The target was a DUF1902 domain-containing protein from Chromobacterium.

Target sequence: MKPFSVHAVRDAEAGVWVASSKDVRGLVAEASTREELVAKLKVRIPELLELNDQPLPEGEIRFRLKWEEVSTEVICD

Starting nanobody, numbered sequentially along the chain: QVQLQESGGGLVQAGGSLRLSCAASGRTDSIEYMGWFRQAPGKEREFVAAIGALDGDTKYVDSVKGRFTISRDNSKNTVYLEMNSLKPEDTAVYYCGAAKEVLLYPELDSDYDYWGQGTQVTVSS

The predicted pose of the binder on its target:
């Protein structure tokens, strides 16, 4: 079972990290620090998976973060 | 590639204290979770404690709550297990584990990517 992929992009103008994911529908989360963002994602991801009716066995919720400070075409997609 | 080095094990009398350390080296920026597990002779490896590398969230097995404390240093490359009020039942080889993912179920040893060699803790009465 592969972990969910989460991309966290620095928004320097707003002073936050903004997280999104193609694997978790509707995921948008932001925080001023990486530590705060991880704490929010640990709450938000299970909530969204439940709301989206995405079936997961217990012990399978894992996610991998990619931290990006410079915008790229991958992020714009 | 991450290497984990445990230290701090030894022989201690019941009621005593020990502090285990787990130093991570290599690609440590990829670590999202670290944990302690233990294995007594003839038993399966069991979960002891875990900590989130960035958010500092902690979890413990019930049998050690109030006696053991997991913590990390400011670099977040070293994790400690402070063990107080030790009992003979705590005798085991203690292993440090690290995972590349944020774990919601850090008690599952199959989710950890890297392991140390272990350090022996022996509690005599």
């Amino acid at each position: 079972m592969k972990p969910f992929s989460v991309h966290a992009v620095r928004d320097a103008e707003a002073g936050v990290w903004v997280a999104s994911s193609k694997d978790v529908r509707g995921l948008v989360a932001e925080a001023s620090t990486r530590e705060e963002l991880v704490a929010k994602l640990k709450v938000r991801i299970p909530e969204l998976l439940e709301l989206n009716d995405q079936p997961l066995p217990e012990g399978e919720i894992r996610f991998r973060l990619k931290w990006e400070e410079v915008s790229t075409e991958v992020i714009c997609d | 590639q991450v290497q984990l080095q445990e230290s701090g094990g030894g022989l201690v009398q019941a009621g005593g204290s020990l502090r285990l350390s787990c130093a991570a080296s290599g690609r440590t920026d990829s670590i999202e979770y670290m944990g302690w597990f233990r294995q007594a002779p003839g038993k399966e490896r069991e979960f002891v404690a875990a900590i989130g590398a960035l958010d500092g969230d902690t979890k413990y097995v019930d049998s050690v709550k109030g006696r053991f404390t997991i913590s990390r240093d400011n670099s977040k490359n070293t994790v400690y297990l402070e063990m107080n009020s030790l009992k003979p039942e705590d005798t085991a080889v203690y292993y440090c584990g690290a995972a590349k993912e944020v774990l919601l179920y850090p008690e599952l040893d199959s989710d950890y990517d890297y392991w140390g060699q272990g350090t022996q803790v022996t509690v005599s009465s």

All structures and binding outcomes here are predictions from modeled interfaces, not measurements.

## Trial 1: Positions 32, 102 and 105

E32N + V102A + Y105A greatly reduced predicted binding, and the variant could not be placed reliably on the target. In the starting nanobody, V102 in CDR3 had rested against target V38, K42 and F63, with a backbone hydrogen bond to F63. Nanobody Y105 had met target E58 and G59, while E32 in CDR1 only grazed target L65 and W67. Shrinking V102 may have left a cavity, but the edits could not be separated.

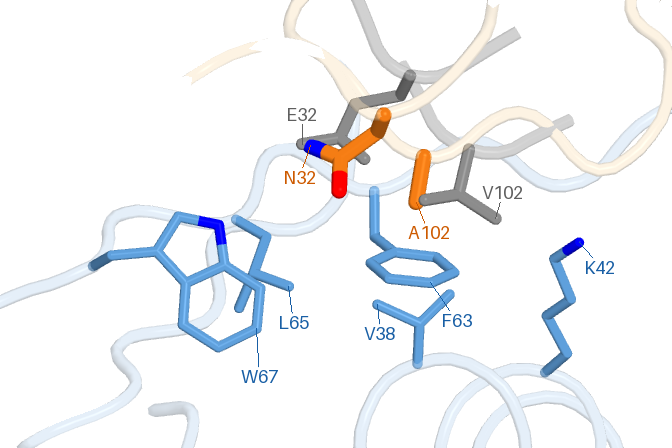
V102A and E32N with target V38, K42, F63, L65 and W67 (old side chains gray, new ones orange, target residues blue). The close-ups each come from a single predicted structure, whose polar contacts are dashed; a bond that most other predictions lack is treated as absent in the text.

## Trial 2: Positions 33, 55 and 105

With Y33F + D55E + Y105F, predicted binding was sharply reduced and no dependable pose emerged. Nanobody Y33 in CDR1 had hydrogen-bonded to target K42, and D55 in CDR2 had formed a salt bridge with the same lysine. Phenylalanine lacks tyrosine's hydroxyl and glutamate reaches farther than aspartate, so both edits could have disturbed this arrangement. Y105F also removed a hydroxyl, with unknown effect.

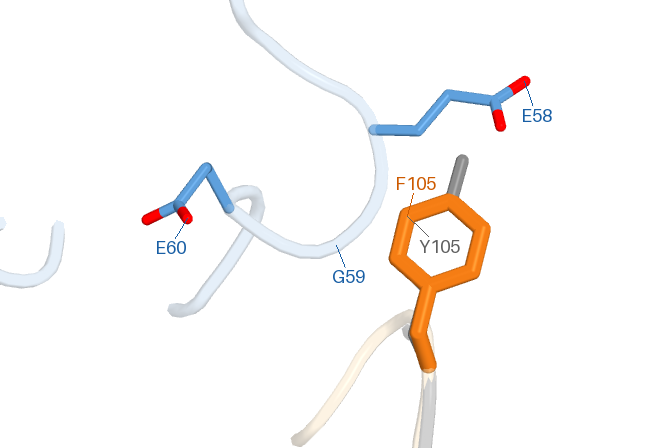
Y105F, laid onto the earlier design's pose, with target E58, G59 and E60.

## Trial 3: Positions 54, 104 and 111

L54I + L104I + D111L improved predicted binding, and this variant became the working design. In CDR2, I54 kept leucine's contacts with target E35, V38 and W67 and added R34. In CDR3, I104 retained target K42, P46 and I61, while L111 gave up aspartate's salt bridge but still lay against target R62. Nanobody D55 also gained contact with target E35, and V102 lost target V38. The salt bridge at 111 thus appeared dispensable, perhaps because arginine's long stem also offers a surface for nonpolar packing.

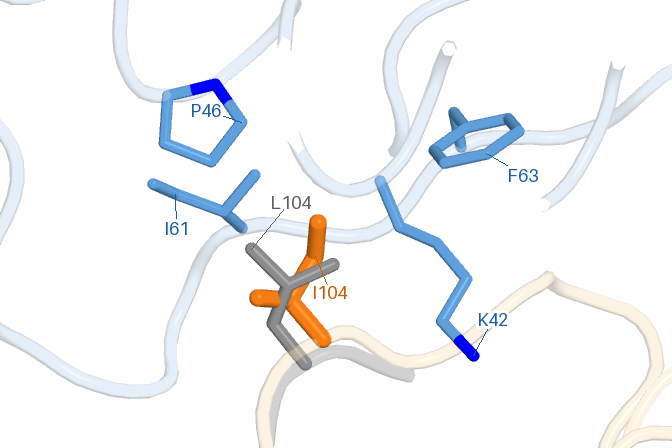
L104I with target K42, P46, I61 and F63.

## Trial 4: Position 57

Predicted binding was heavily reduced by D57W alone, which left no trustworthy model of the complex. D57 in CDR2 had formed a salt bridge with target K42. Tryptophan removed the charge and added a large ring, and either change might explain the loss.

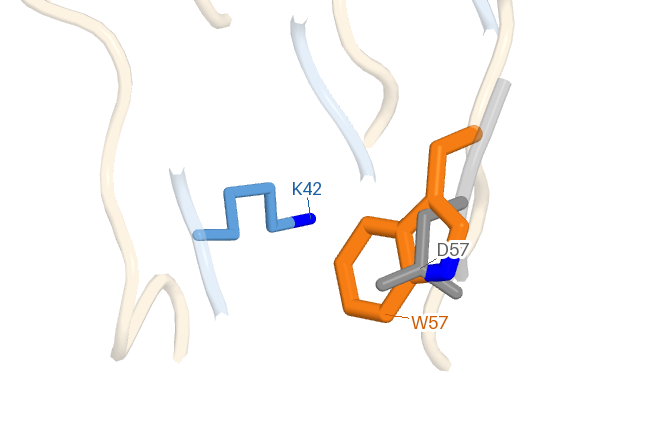
D57W with target K42.

## Trial 5: Positions 104 and 111

I104L + L111E reduced predicted binding. Nanobody L104 added contact with target F63 and a backbone hydrogen bond to I61, although D55 lost target E35. Nanobody E111 restored a salt bridge to target R62 but sat close to target E60. Repulsion between the two glutamates may have outweighed the new interactions.

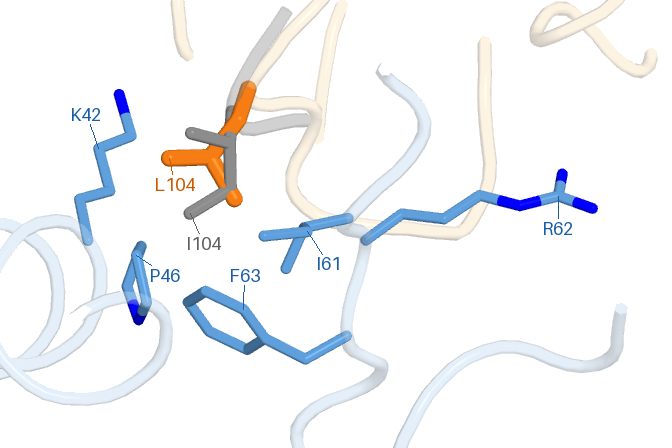
I104L with target K42, P46, I61, R62 and F63.

## Trial 6: Positions 104 and 105

The pair I104Y + Y105P left predicted binding much reduced, without a credible pose. Nanobody I104 had fitted against target K42, P46 and I61, next to Y105 on target E58 and G59. Tyrosine may have been too bulky at 104, or proline may have bent CDR3 out of shape.

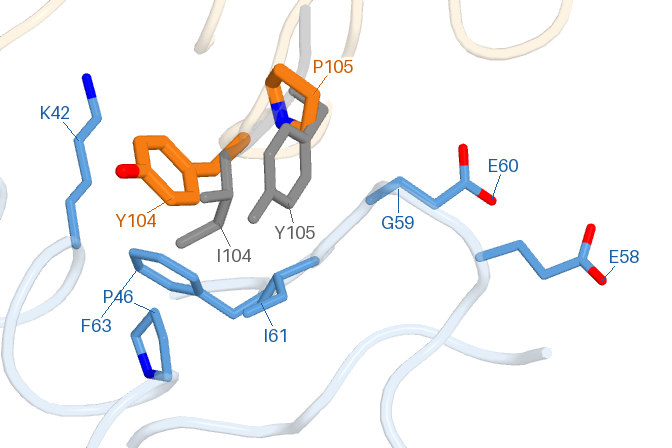
I104Y and Y105P with target K42, P46, E58, G59, E60, I61 and F63.

## Trial 7: Positions 55 and 101

After D55V + E101S, predicted binding was reduced. Nanobody V55 still touched target E35 and V38 but could not form a salt bridge with K42. In CDR3, S101 kept target P3 and R62 while losing F63 and the salt bridge to R64. Each edit stripped an acid from a basic partner, and a new hydrogen bond involving backbone between nanobody L111 and target R62 apparently did not compensate.

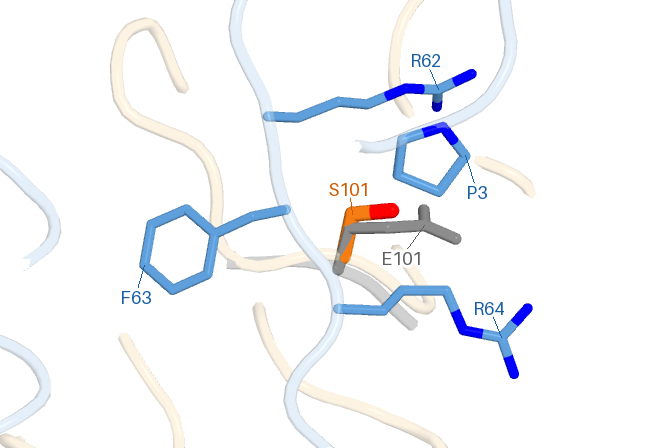
E101S with target P3, R62, F63 and R64.

## Trial 8: Positions 57 and 104

D57E + I104L reduced predicted binding. Nanobody E57 preserved the salt bridge to target K42, and L104 again reached target F63, while D55 lost contact with target E35. These small shifts offered no clear explanation, though the longer acid may have fitted less comfortably around the lysine.

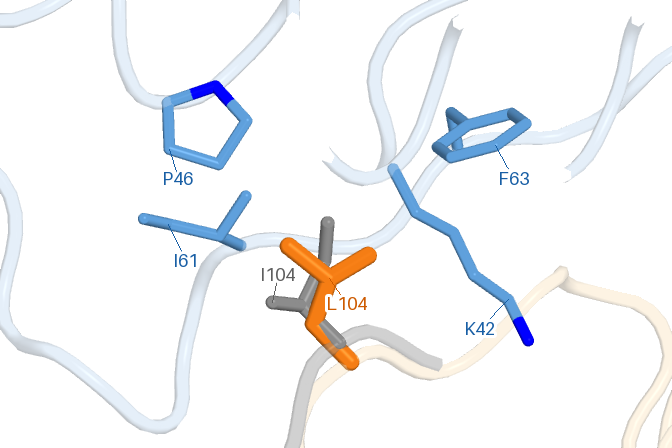
I104L with target K42, P46, I61 and F63.

## Trial 9: Position 55

The single edit D55F drastically reduced predicted binding, and the nanobody's placement became uncertain. D55 had lain against E35 and V38 on the target's helix while pairing with K42. A large, uncharged ring could not maintain that pairing and may also have crowded the helix.

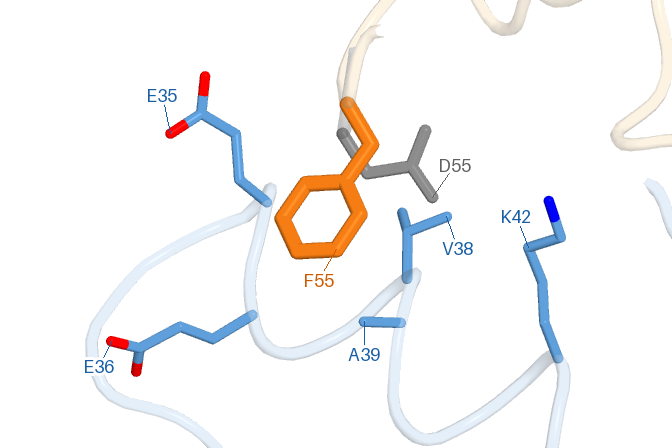
D55F with target E35, E36, V38, A39 and K42.

## Trial 10: Positions 104 and 111

For I104S + L111Q, predicted binding was strongly reduced, with no convincing pose. Both edits made nonpolar CDR3 residues polar. Serine was probably too small to cover target K42, P46 and I61 as isoleucine had, and glutamine may have been a poorer partner than leucine for the stem of target R62.

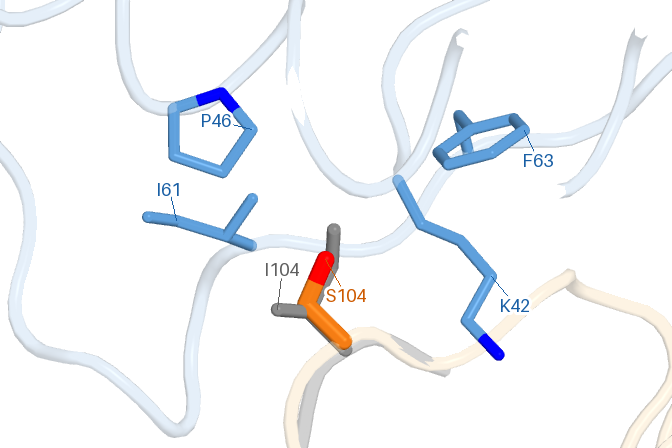
I104S with target K42, P46, I61 and F63.

## Trial 11: Position 104

On its own, I104L left predicted binding essentially unchanged, and the working design kept isoleucine. Leucine held the same contacts with target K42, P46 and I61 and added F63. This suggested that the losses in trials 5 and 8 came mainly from L111E and D57E, and the gain in trial 3 from L54I, D111L or both.

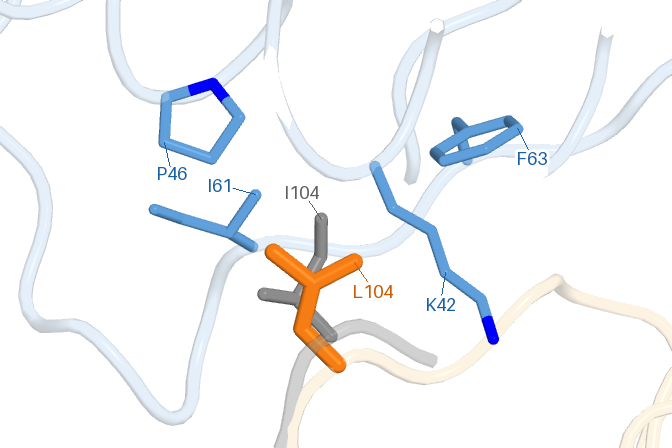
I104L with target K42, P46, I61 and F63.

## Trial 12: Positions 53 and 100

Predicted binding was improved by A53I + K100P, and both edits entered the working design. K100 in CDR3 had placed a positive charge near target R64, whereas proline settled against that arginine. Nanobody V102 also regained target V38. Relief of repulsion was a plausible cause, perhaps helped by a stiffer loop. Position 53 in CDR2 made no lasting target contact before or after, but an indirect contribution remained possible.

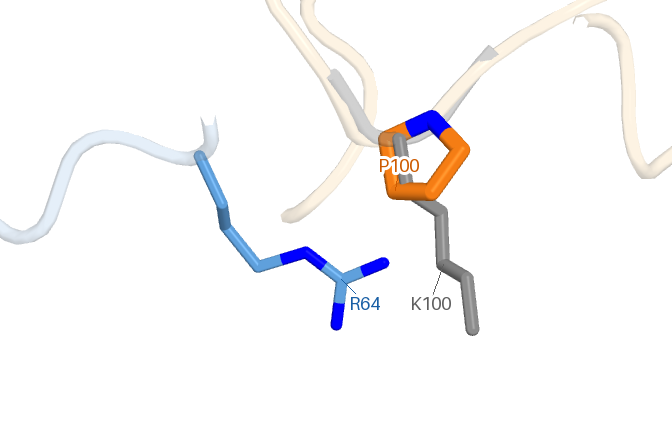
K100P with target R64.

## Trial 13: Positions 32 and 111

E32Y + L111E reduced predicted binding. Nanobody Y32 turned a glancing contact into packing on target L65 and a hydrogen bond to W67. However, E111 exchanged leucine's packing on target R62 for a hydrogen bond involving backbone, while nanobody I54 lost target W67 and P100 lost target R64. The result was consistent with glutamate being unsuitable at 111, though tyrosine might also have displaced I54.

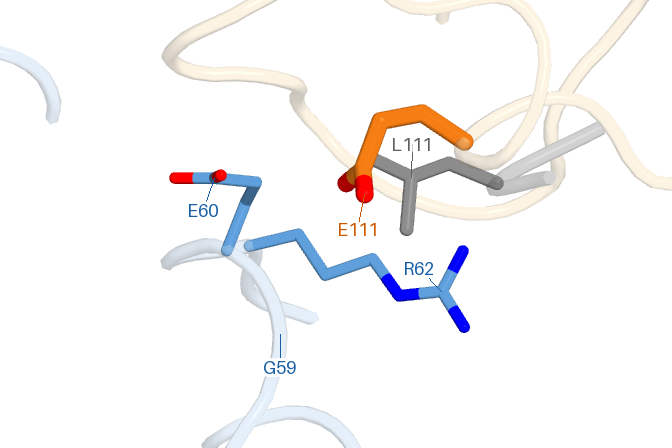
L111E with target G59, E60 and R62.

## Trial 14: Position 111

With L111I, predicted binding stayed about the same, so leucine was retained. Isoleucine lay against target R62 just as leucine had, suggesting that a nonpolar side chain of this size mattered more than its exact branching.

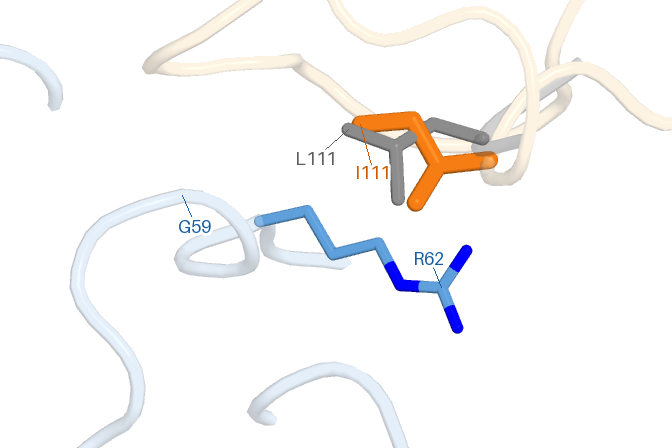
L111I with target G59 and R62.

## Trial 15: Positions 54 and 101

Predicted binding was reduced when I54N + E101S was introduced. Nanobody N54 lost target R34 and only brushed E35, V38 and W67. Nanobody E101 had by then formed salt bridges with target R62 and R64 and touched P3 and F63, but serine kept only packing on R62. Nanobody L108 also lost target G59. Weaker nonpolar contact and lost charge pairing could both have contributed.

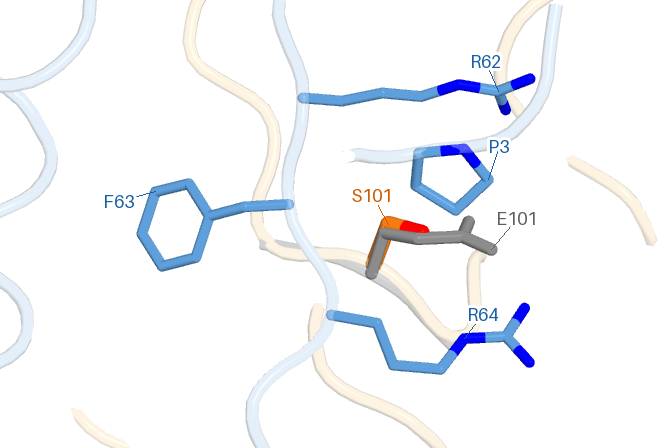
E101S with target P3, R62, F63 and R64.

## Trial 16: Positions 105 and 111

Y105F + L111Y reduced predicted binding. Nanobody Y105 had rested on target E58 and I61 in the working design, and phenylalanine shifted to G59 and I61. Nanobody Y111 touched target G59 and R62 and made hydrogen bonds to the target's E60 and G59 backbone and to the E60 side chain. These added contacts did not explain the loss, a reminder that more hydrogen bonds need not mean a better fit.

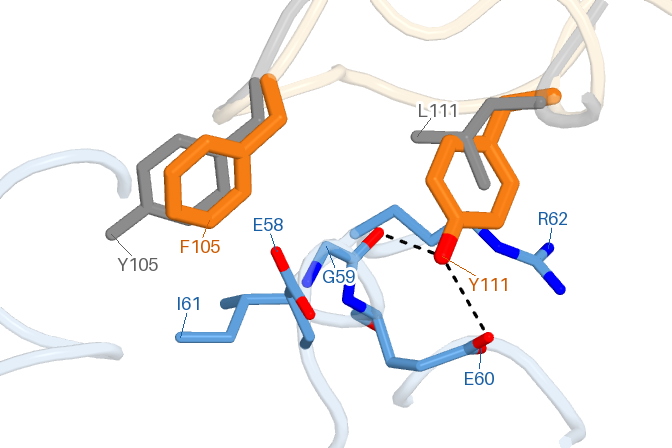
L111Y and Y105F with target E58, G59, E60, I61 and R62.

## Trial 17: Positions 102, 108 and 111

Under V102L + L108N + L111A, predicted binding was greatly reduced. Nanobody L102 kept its backbone hydrogen bond to target F63 but traded K42 for L65. Nanobody N108 only skimmed the target loop where leucine had covered G59, A111 scarcely reached target R62, and P100 lost target R64. CDR3 seemed to have loosened in several places, with no single edit identifiable as the cause.

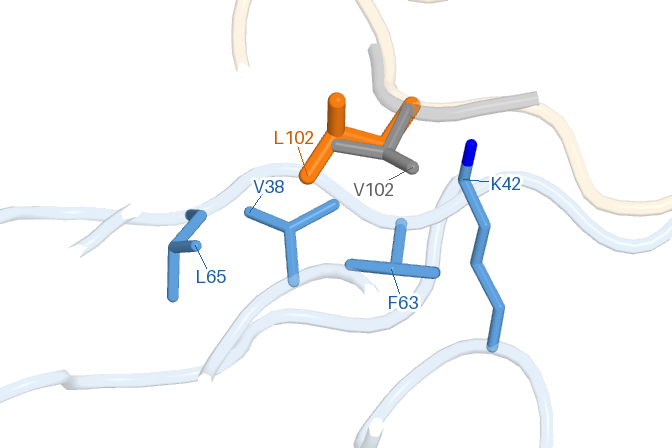
V102L with target V38, K42, F63 and L65.

## Trial 18: Position 54

I54R severely reduced predicted binding. The arginine still touched target V38 and W67, but lost isoleucine's packing on R34 and E35 and brought its positive charge close to target R34. Repulsion and a poorer fit to this partly nonpolar patch were the likely causes.

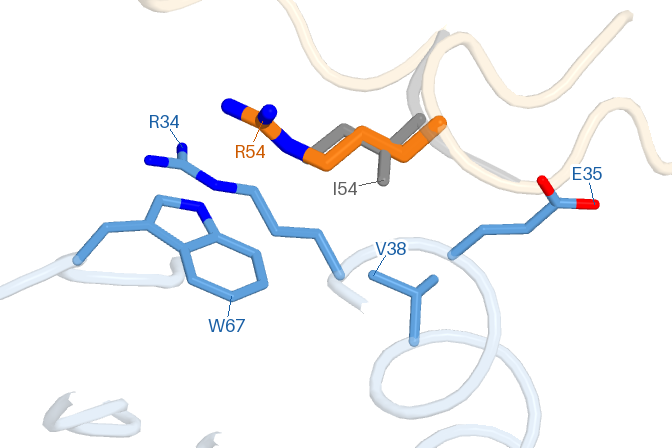
I54R with target R34, E35, V38 and W67.

## Trial 19: Position 105

Y105A improved predicted binding and was carried into the working design. Alanine kept contact with target E58 and gave up I61, while neighboring nanobody I104 gained target E58 and lost P46. The contacts did not clearly explain the gain, though removing the ring may have let CDR3 settle more easily. Since Y105A had also been part of trial 1, that loss more likely came from V102A or E32N, although the background differed.

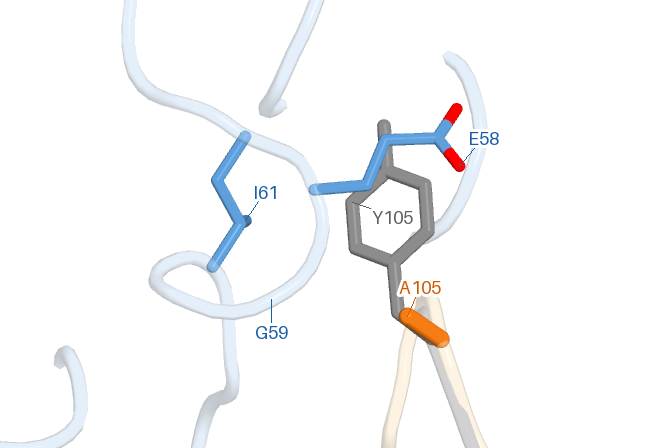
Y105A with target E58, G59 and I61.

## The resulting design

The best design overall carried A53I + L54I + K100P + L104I + Y105A + D111L. Its predicted binding was greatly improved over the start, and its interface was modeled with confidence.

Final sequence: QVQLQESGGGLVQAGGSLRLSCAASGRTDSIEYMGWFRQAPGKEREFVAAIGIIDGDTKYVDSVKGRFTISRDNSKNTVYLEMNSLKPEDTAVYYCGAAPEVLIAPELDSLYDYWGQGTQVTVSS

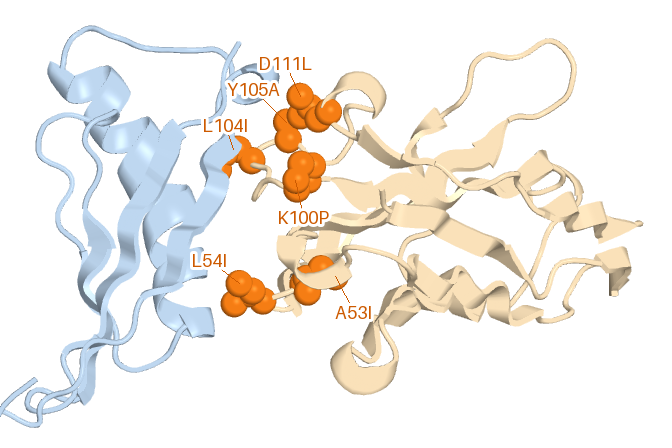
The final complex, with the target pale blue, the nanobody pale orange and side chains that differ from the start as orange spheres.

## What the target wants

The predictions favored polar partners for target K42: tyrosine at nanobody position 33 and short acids at 55 and 57. They also favored glutamate at nanobody 101, paired with target R62 and R64.

Elsewhere they favored moderately sized nonpolar residues on the nanobody: isoleucine at 54 against target V38 and W67, valine at 102 with its backbone bonded to target F63, and leucine or isoleucine at 104 against target I61 and at 111 against R62. Proline suited nanobody 100 and alanine suited 105, while L103 and L108 stayed on target R62 and G59. Several of these preferences rested on combined edits.

The predictions argued against positive charges near target R34 or R64, an acid at nanobody 111 near target E60, bulky aromatics at nanobody 55 or 57, and small polar replacements for the residues that supply nonpolar packing.